# A nanobody against a LytTR family protein

The target is a LytTR family DNA-binding domain-containing protein from *Clostridioides difficile*.

Target sequence: MNVKNYVDRIKIDSITYIETDRPNILIYTHDDMYITKMSISKIEKILNEYGFFRCHNSYIVNLKLVESMSGSTVIVDGKSIPIS

Starting nanobody, numbered sequentially along the chain: QVQLQESGGGLVQAGGSLRLSCAVSGSVDNILGMGWYRQAPGKQREFVASIIETDRTRYRDSVKGRFTISRDNAKNTVYLQMNSLKPEDTAVYYCNAKIQASSDYDLGERYWGQGTQVTVSS

Predicted starting complex, target first:
């Protein structure tokens, strides 16, 4: 029985938002989700030059994909993300 | 090396139910989560559900309330209970294991099963 095993690379432009889910960090695209032990601060540093913004201690959003912003939240891919 | 084997697919009428299983074997250390994905002909593979090591679950909006992901750690098996099936749920369903990345530029490592066909007739 053959099982294919690949290390996937994420297309940075496809990332919608990132959230903390201790002890892990969850990285979302529209149709996908990734899990990593990398700290949110390190992810913030890596993604800063690509138009991402840490809008909350527990969240990073792709500013290119923000649909709306109101009060203390932003909407990305239909998801309501808090702003601190 | 992680091996994933899906089972439980088949033909079912709309409104019916199926339970998919994903047996995990091999080197299971550092699995951070398990998920189910599906791919219909001519479409990209899409996320369906996940369960992470803290037992928190996530679902695609179109399956919320109809599908339930669960796991049995004693059997190293993850399940997808699919209720109220619709023709648009027709796809090959893939199990997926999410492994901690070894590099700062690899935000995720994932292993895939070979898939199981689910066909929902009207």
């Amino acid at each position: 029985m053959n099982v294919k095993n690949y290390v996937d690379r994420i297309k940075i432009d496809s990332i919608t938002y990132i959230e903390t889910d201790r002890p892990n960090i969850l990285i979302y695209t529209h149709d996908d989700m990734y899990i990593t032990k990398m700290s949110i601060s390190k992810i913030e540093k890596i993604l800063n030059e690509y138009g991402f913004f840490r809008c909350h201690n527990s969240y990073i959003v792709n500013l290119k994909l923000v649909e709306s912003m109101s009060g203390s939240t932003v909407i990305v891919d239909g998801k309501s993300i808090p702003i601190s | 090396q992680v091996q994933l084997q899906e089972s439980g697919g088949g033909l079912v009428q709309a409104g019916g139910s199926l339970r998919l299983s994903c047996a995990v074997s091999g080197s299971v250390d550092n699995i951070l989560g398990m998920g189910w994905y599906r791919q219909a002909p001519g479409k990209q593979r899409e996320f369906v559900a996940s369960i992470i090591e803290t037992d928190r679950t996530r679902y695609r909006d179109s399956v919320k309330g109809r599908f339930t992901i669960s796991r049995d750690n004693a059997k190293n098996t993850v399940y997808l209970q699919m209720n109220s099936l619709k023709p648009e749920d027709t796809a090959v369903y893939y199990c997926n294991a999410k492994i901690q990345a070894s590099s700062d530029y690899d935000l995720g490592e994932r292993y895939w099963g070979q898939g199981t066909q689910v066909t929902v007739s009207s």

All structures and effects on binding here are computed predictions, not measurements.

## CDR3 and its neighboring loops

Round 1 combines E to S at position 53, in CDR2, with Y to G at position 105, in CDR3. E53 hydrogen-bonds to target N24 and forms a salt bridge with K37, while Y105 has no lasting contact. The binder with both substitutions is predicted to be comparable to the starting design, which remains the working design. The pose shifts, S53 loses hold of the target, and the backbone of G105 bonds to target Y6 and K37. Gains and losses may cancel.

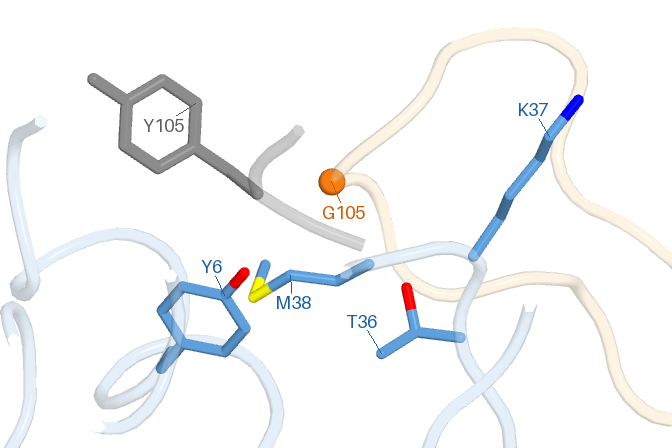
Y to G at position 105 near target Y6, T36, K37 and M38, with the old binder laid onto the new pose, the old side chain gray, the new residue orange and the target blue. In every panel, a dashed line is a polar contact in that particular model; a bond that most other predictions lack is treated as absent in the text.

Round 2 makes G to A at position 33, in CDR1, and Y to D at position 105. G33 only grazes target I35, and Y105 has no regular partner. Predicted affinity rises sharply, and this becomes the working design. A33 still just brushes I35, but D105 bonds to the backbone of target M1, rests against M1 and M38, and forms a salt bridge with K42, taking over from binder D104. D104 now pairs with the M38 backbone. CDR3 may be better seated, though neither substitution can be credited alone.

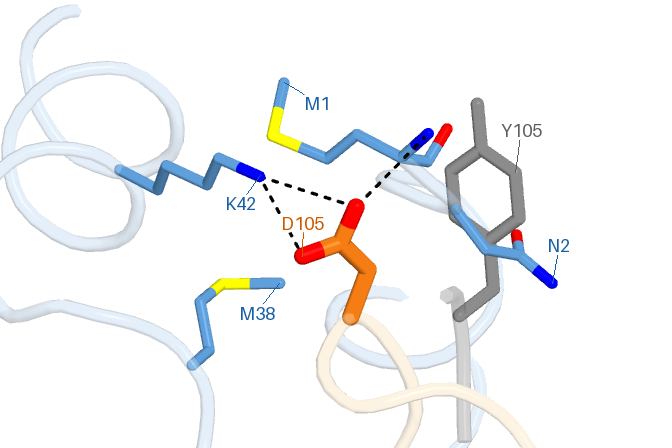
Y to D at position 105 near target M1, N2, M38 and K42, with the old binder laid onto the new pose.

Round 3 is G to A at position 108, in CDR3, where the glycine backbone hydrogen-bonds to target R9. The substitution is likely an improvement and is carried forward. A108 packs against target I35 and makes a backbone-to-backbone hydrogen bond with it. Alanine is less flexible than glycine, so it plausibly holds the loop against this target strand while adding a little nonpolar surface.

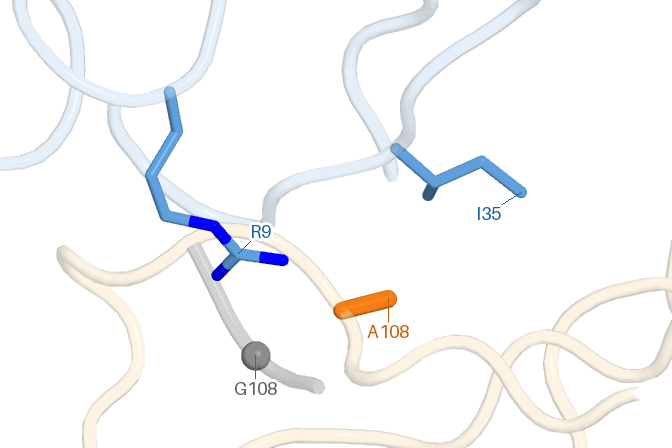
G to A at position 108, with target R9 and I35.

Round 4 tries K to Q at position 98, a CDR3 residue lying against target M33 and I35. Predicted binding is steady, so K98 stays. Q98 keeps the I35 packing and hydrogen-bonds to the backbone of both residues. New hydrogen bonds often just replace bonds to water, which may explain the lack of gain.

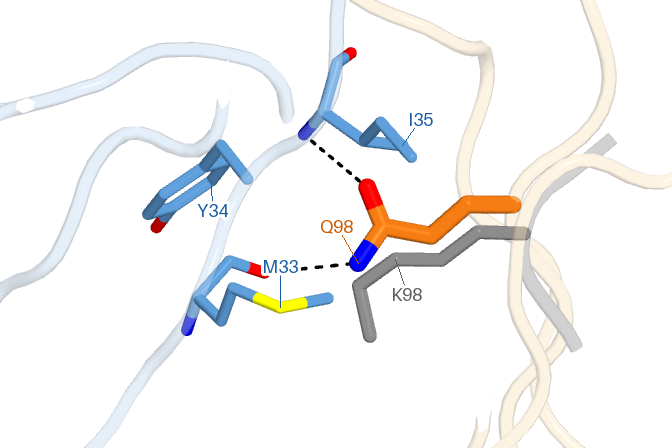
K to Q at position 98, with target M33, Y34 and I35.

## The target's strands around M33 and I35

Round 5 makes R to V at position 58, in CDR2. R58 leans on target Y28, with its positive charge close to that of K79. The valine binder is a stronger predicted hit and becomes the working design. V58 packs against both Y28 and M33, while binder I52 and R110 also gain contact with M33. A compact hydrophobic side chain probably suits this patch, and removing the repulsion may help too.

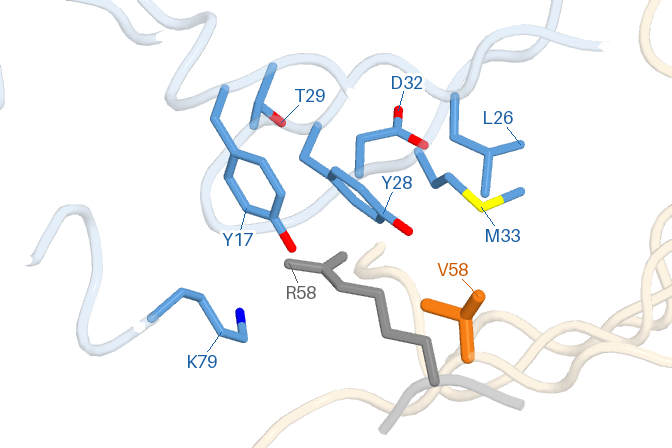
R to V at position 58, with target Y17, L26, Y28, T29, D32, M33 and K79.

Round 6 is L to F at position 32, where the CDR1 leucine touches target I35. Computed affinity holds steady, and L32 is retained. F32 reaches target K37 as well as I35, but binder Q100 loses its own K37 contact, suggesting that the larger ring mostly trades one contact for another.

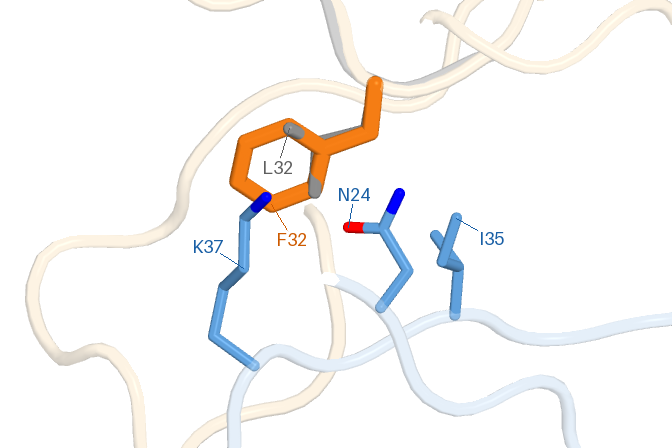
L to F at position 32, with target N24, I35 and K37.

Round 7 tests L to F at position 107, in CDR3. L107 sits among target Y6, R9, I10 and Y34, and its backbone bonds to R9. The substitution is likely a wash and is not kept. F107 retains Y34 but otherwise settles against V7, I27 and T36. This largely hydrophobic site seems to accommodate either shape.

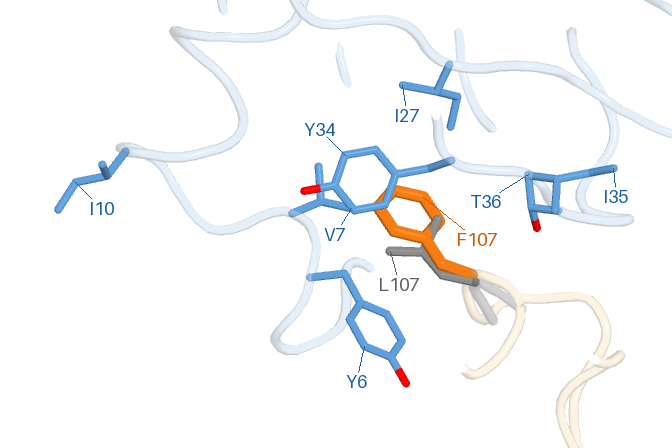
L to F at position 107, with target Y6, V7, I10, I27, Y34, I35 and T36.

## CDR2 and the target's acidic residues

Round 8 pairs R to K at position 56 with D to G at position 104. R56 forms a salt bridge with target E19 and lies against D21. D104, in CDR3, packs against target K37 and uses its backbone to bond to T36 and M38. The modelled verdict is steady, leaving the working design unchanged. K56 preserves both contacts and adds target L26, while G104 keeps the backbone bonds and adds one to K37. Charge at 56 and backbone at 104 appear to be the useful features, and both survive.

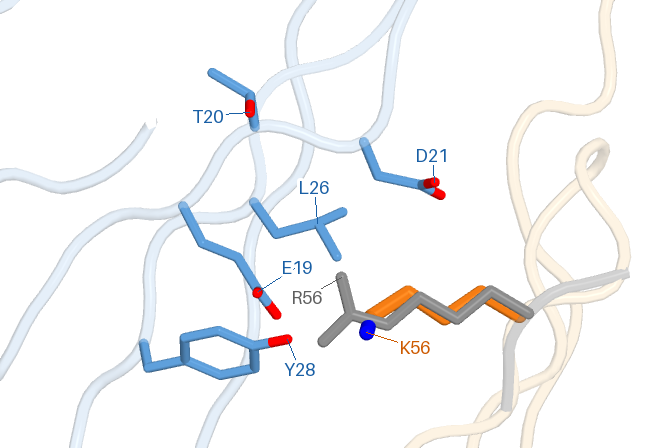
R to K at position 56, with target E19, T20, D21, L26 and Y28.

Round 9 makes I to Q at position 52, which packs against target M33. This binder is expected to be a comparable hit, and I52 stays. Q52 hydrogen-bonds to target D21, but binder T54 loses its bond to that residue, E53 its salt bridge with K37, and V58 its contact with M33. The contacts do not explain why these losses cost so little.

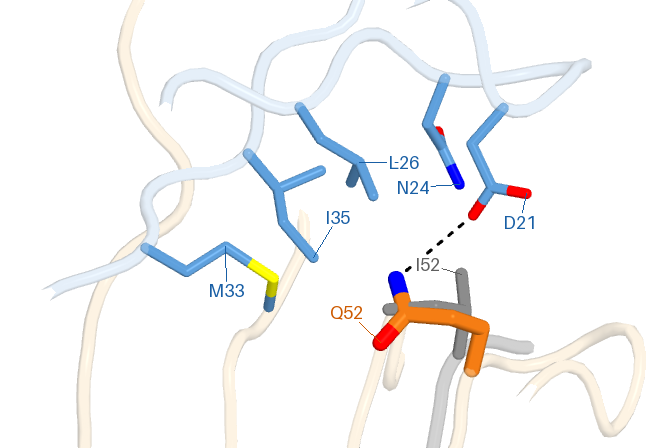
I to Q at position 52, with target D21, N24, L26, M33 and I35.

Round 10 combines S to Y at position 50, in CDR2, with R to H at position 110, in CDR3. S50 touches target M33. R110 forms a salt bridge with target D32, bonds to the M33 backbone and lies against Y34. Predicted affinity goes down, and the pair is dropped. H110 keeps only the Y34 contact. Y50 still touches M33, but binder Y37, F47 and I52 lose contacts with it. Crowding by tyrosine or loss of the salt bridge to a shorter, mostly neutral histidine could be responsible, and this round cannot separate them.

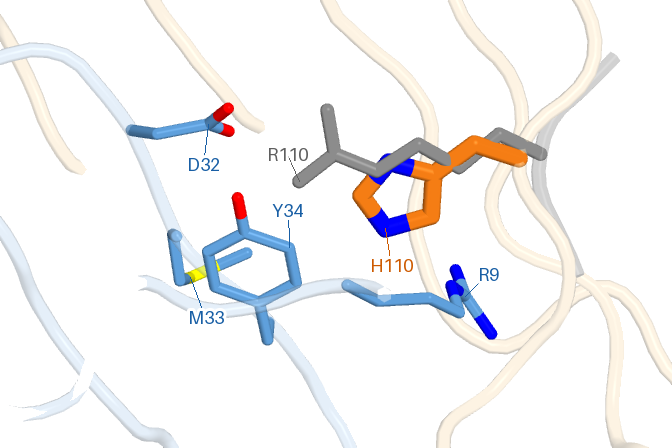
R to H at position 110, with target R9, D32, M33 and Y34.

## CDR3 along the target's helices

Round 11 makes D to N at position 106 and E to S at position 109. D106 hydrogen-bonds to target N5 and, through its backbone, to T36, while E109 forms a salt bridge with R9. The pair is likely a wash and is set aside. N106 keeps only the backbone bond, and S109 finds no lasting partner. The lost polar contacts may be too exposed to water to contribute much.

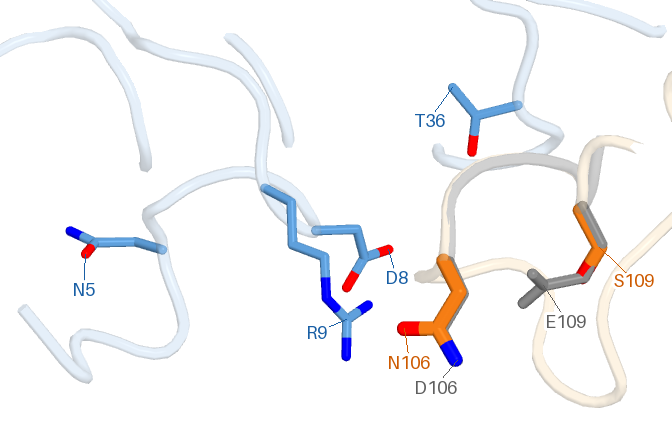
D to N at position 106 and E to S at position 109, with target N5, D8, R9 and T36.

Round 12 tries L to I at position 107 with R to K at position 110. L107 contacts target Y6, R9, I10 and Y34, and R110 engages D32, M33 and Y34. Binding is predicted to be steady, so neither is adopted. I107 packs against I10, Y34 and T36, and K110 reproduces the arginine's contacts. That fits a role for a long, positive side chain at 110, without proving it.

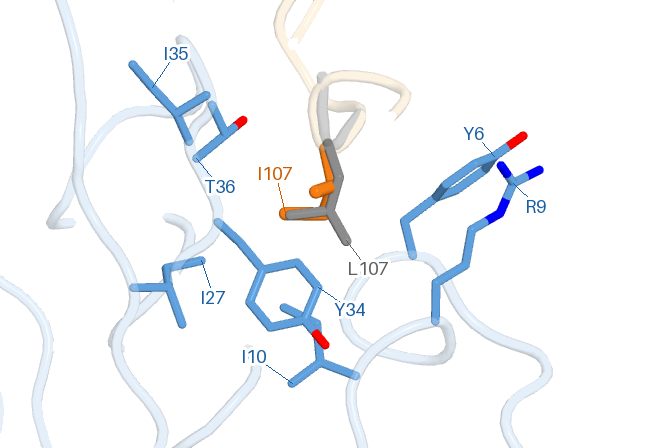
L to I at position 107, with target Y6, R9, I10, I27, Y34, I35 and T36.

Round 13 is D to E at position 105, where aspartate touches target M1 and M38 and pairs with K42. The glutamate binder is a comparable predicted hit, and D105 remains. E105 keeps the salt bridge and M38 contact and gains a backbone bond to target Y6, while binder D104 lets go of T36 and K37. The loop seems to absorb the extra length.

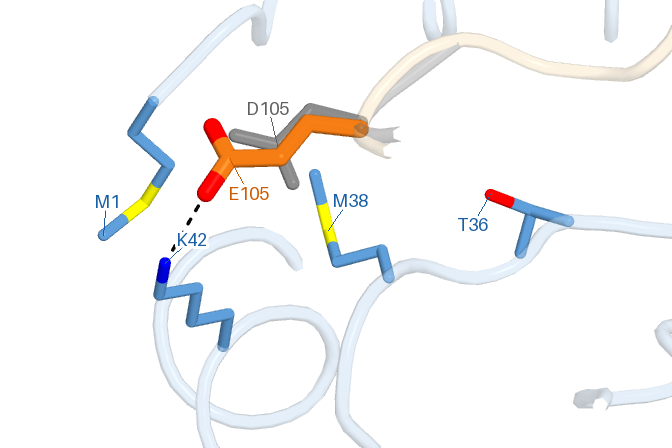
D to E at position 105, with target M1, T36, M38 and K42.

Round 14 again makes D to N at position 106, now with E to D at position 109. The original residues bond to target N5 and T36, and to R9, respectively. Expected affinity holds steady, and the working design stands. N106 retains the T36 bond and D109 the R9 salt bridge. Since round 11 fares similarly without that bridge, it is probably dispensable.

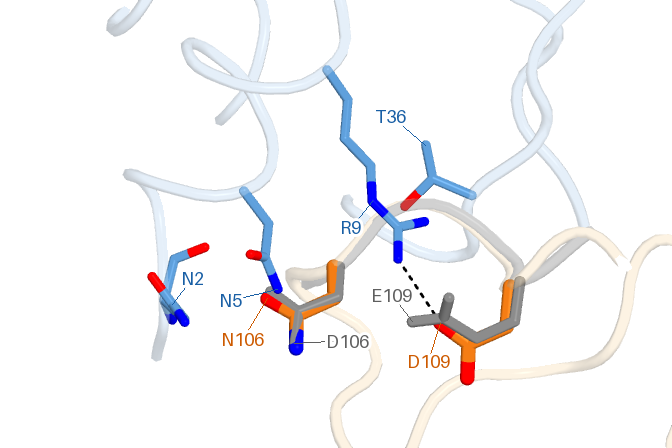
D to N at position 106 and E to D at position 109, with target N2, N5, R9 and T36.

Round 15 tests L to M at position 107, amid target Y6, R9, I10 and Y34. It is likely neutral, so leucine stays. M107 packs against I10, I27 and T36, another sign that this site accepts varied hydrophobic shapes.

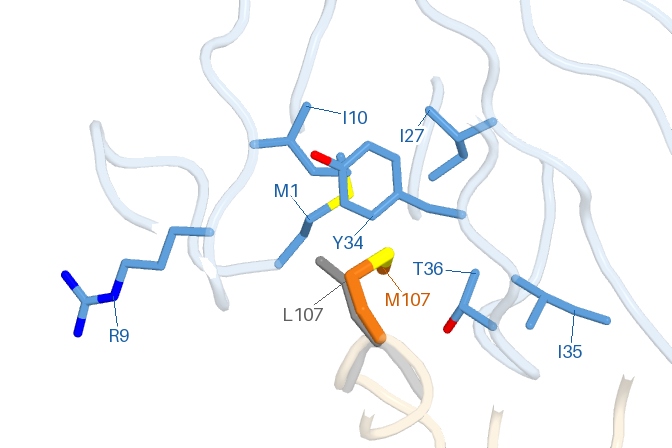
L to M at position 107, with target M1, R9, I10, I27, Y34, I35 and T36.

Round 16 is D to Y at position 106, replacing the residue that bonds to target N5 and T36. The computed verdict is steady, and D106 is kept. Like asparagine, tyrosine preserves only the backbone bond to T36, suggesting that the side chain matters little here.

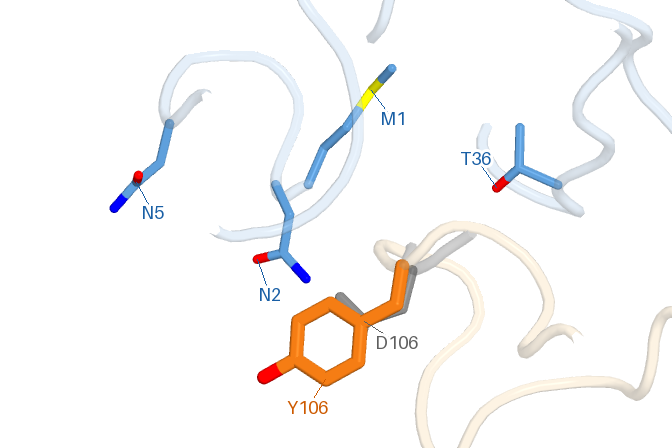
D to Y at position 106, with target M1, N2, N5 and T36.

Round 17 brings together R to K at position 56 and L to F at position 107. R56 meets target E19 and D21, and L107 meets Y6, R9, I10 and Y34. The binder is predicted to match the working design and does not replace it. K56 keeps its salt bridge and adds target L26, while F107 keeps the leucine's packing partners and adds I27. Both sites may already be adequately filled.

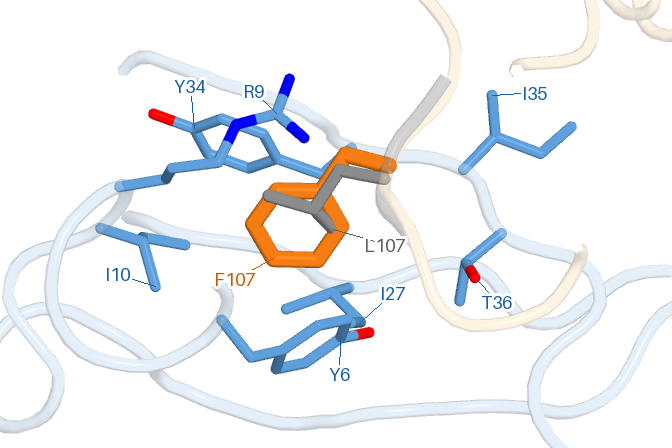
L to F at position 107, with target Y6, R9, I10, I27, Y34, I35 and T36.

## CDR3 beside the target's K37 and M38

Round 18 makes D to L at position 105, where aspartate contacts target M1, M38 and K42. Modelled affinity holds level, and D105 stays. L105 packs against M38 alone, with no salt bridge. The K42 pairing is therefore unlikely to explain round 2 by itself. Contact with M38, shared by aspartate, glutamate and leucine, may matter more, as may the accompanying A33.

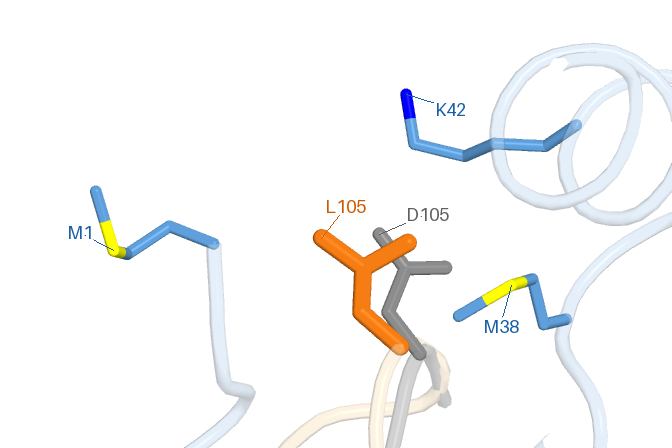
D to L at position 105, with target M1, M38 and K42.

Round 19 is Q to K at position 100, which rests against target K37. This is likely a wash, and Q100 is retained. K100 packs against K37 too, perhaps through its hydrocarbon stem, with the like charges kept apart.

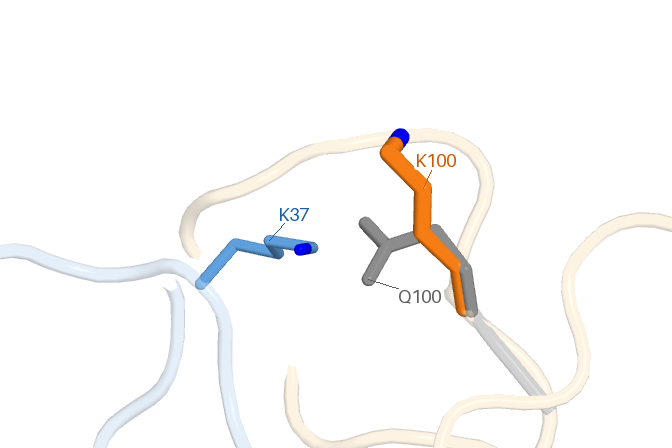
Q to K at position 100, with target K37.

## The whole interface

The best design comes from round 5 and carries A33, V58, D105 and A108. It is predicted to bind far better than the starting nanobody, with a confidently modelled interface.

Final sequence: QVQLQESGGGLVQAGGSLRLSCAVSGSVDNILAMGWYRQAPGKQREFVASIIETDRTVYRDSVKGRFTISRDNAKNTVYLQMNSLKPEDTAVYYCNAKIQASSDDDLAERYWGQGTQVTVSS

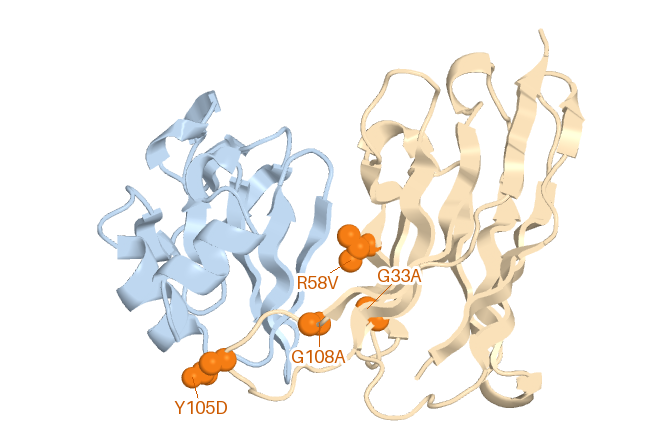
The final complex, with the target pale blue, the binder pale orange and side chains that differ from the start as orange spheres.

The predictions favor a binder that follows the target strand from D32 to T36 and the adjoining loop. Binder Y37 and F47 meet the D32 end, and CDR3 supplies backbone hydrogen bonds from positions 104, 106 and 108. The clearest individual preferences are alanine over glycine at 108, against target I35, and valine over arginine at 58, against target Y28 and M33.

Favored designs also keep a hydrophobic residue at 107 and arginine or lysine at 56 and 110, facing target E19 and D32, although those charges are never shown to be essential. A33 is best kept together with a residue at 105 that reaches target M38, whether acidic or leucine. Positions 106 and 109 appear permissive.

The predictions argue against a positive charge at 58, near target K79, and against combining tyrosine at 50 with histidine at 110. They give little reason to add bulk at 32 or 107, or hydrogen bonds at 52 or 98.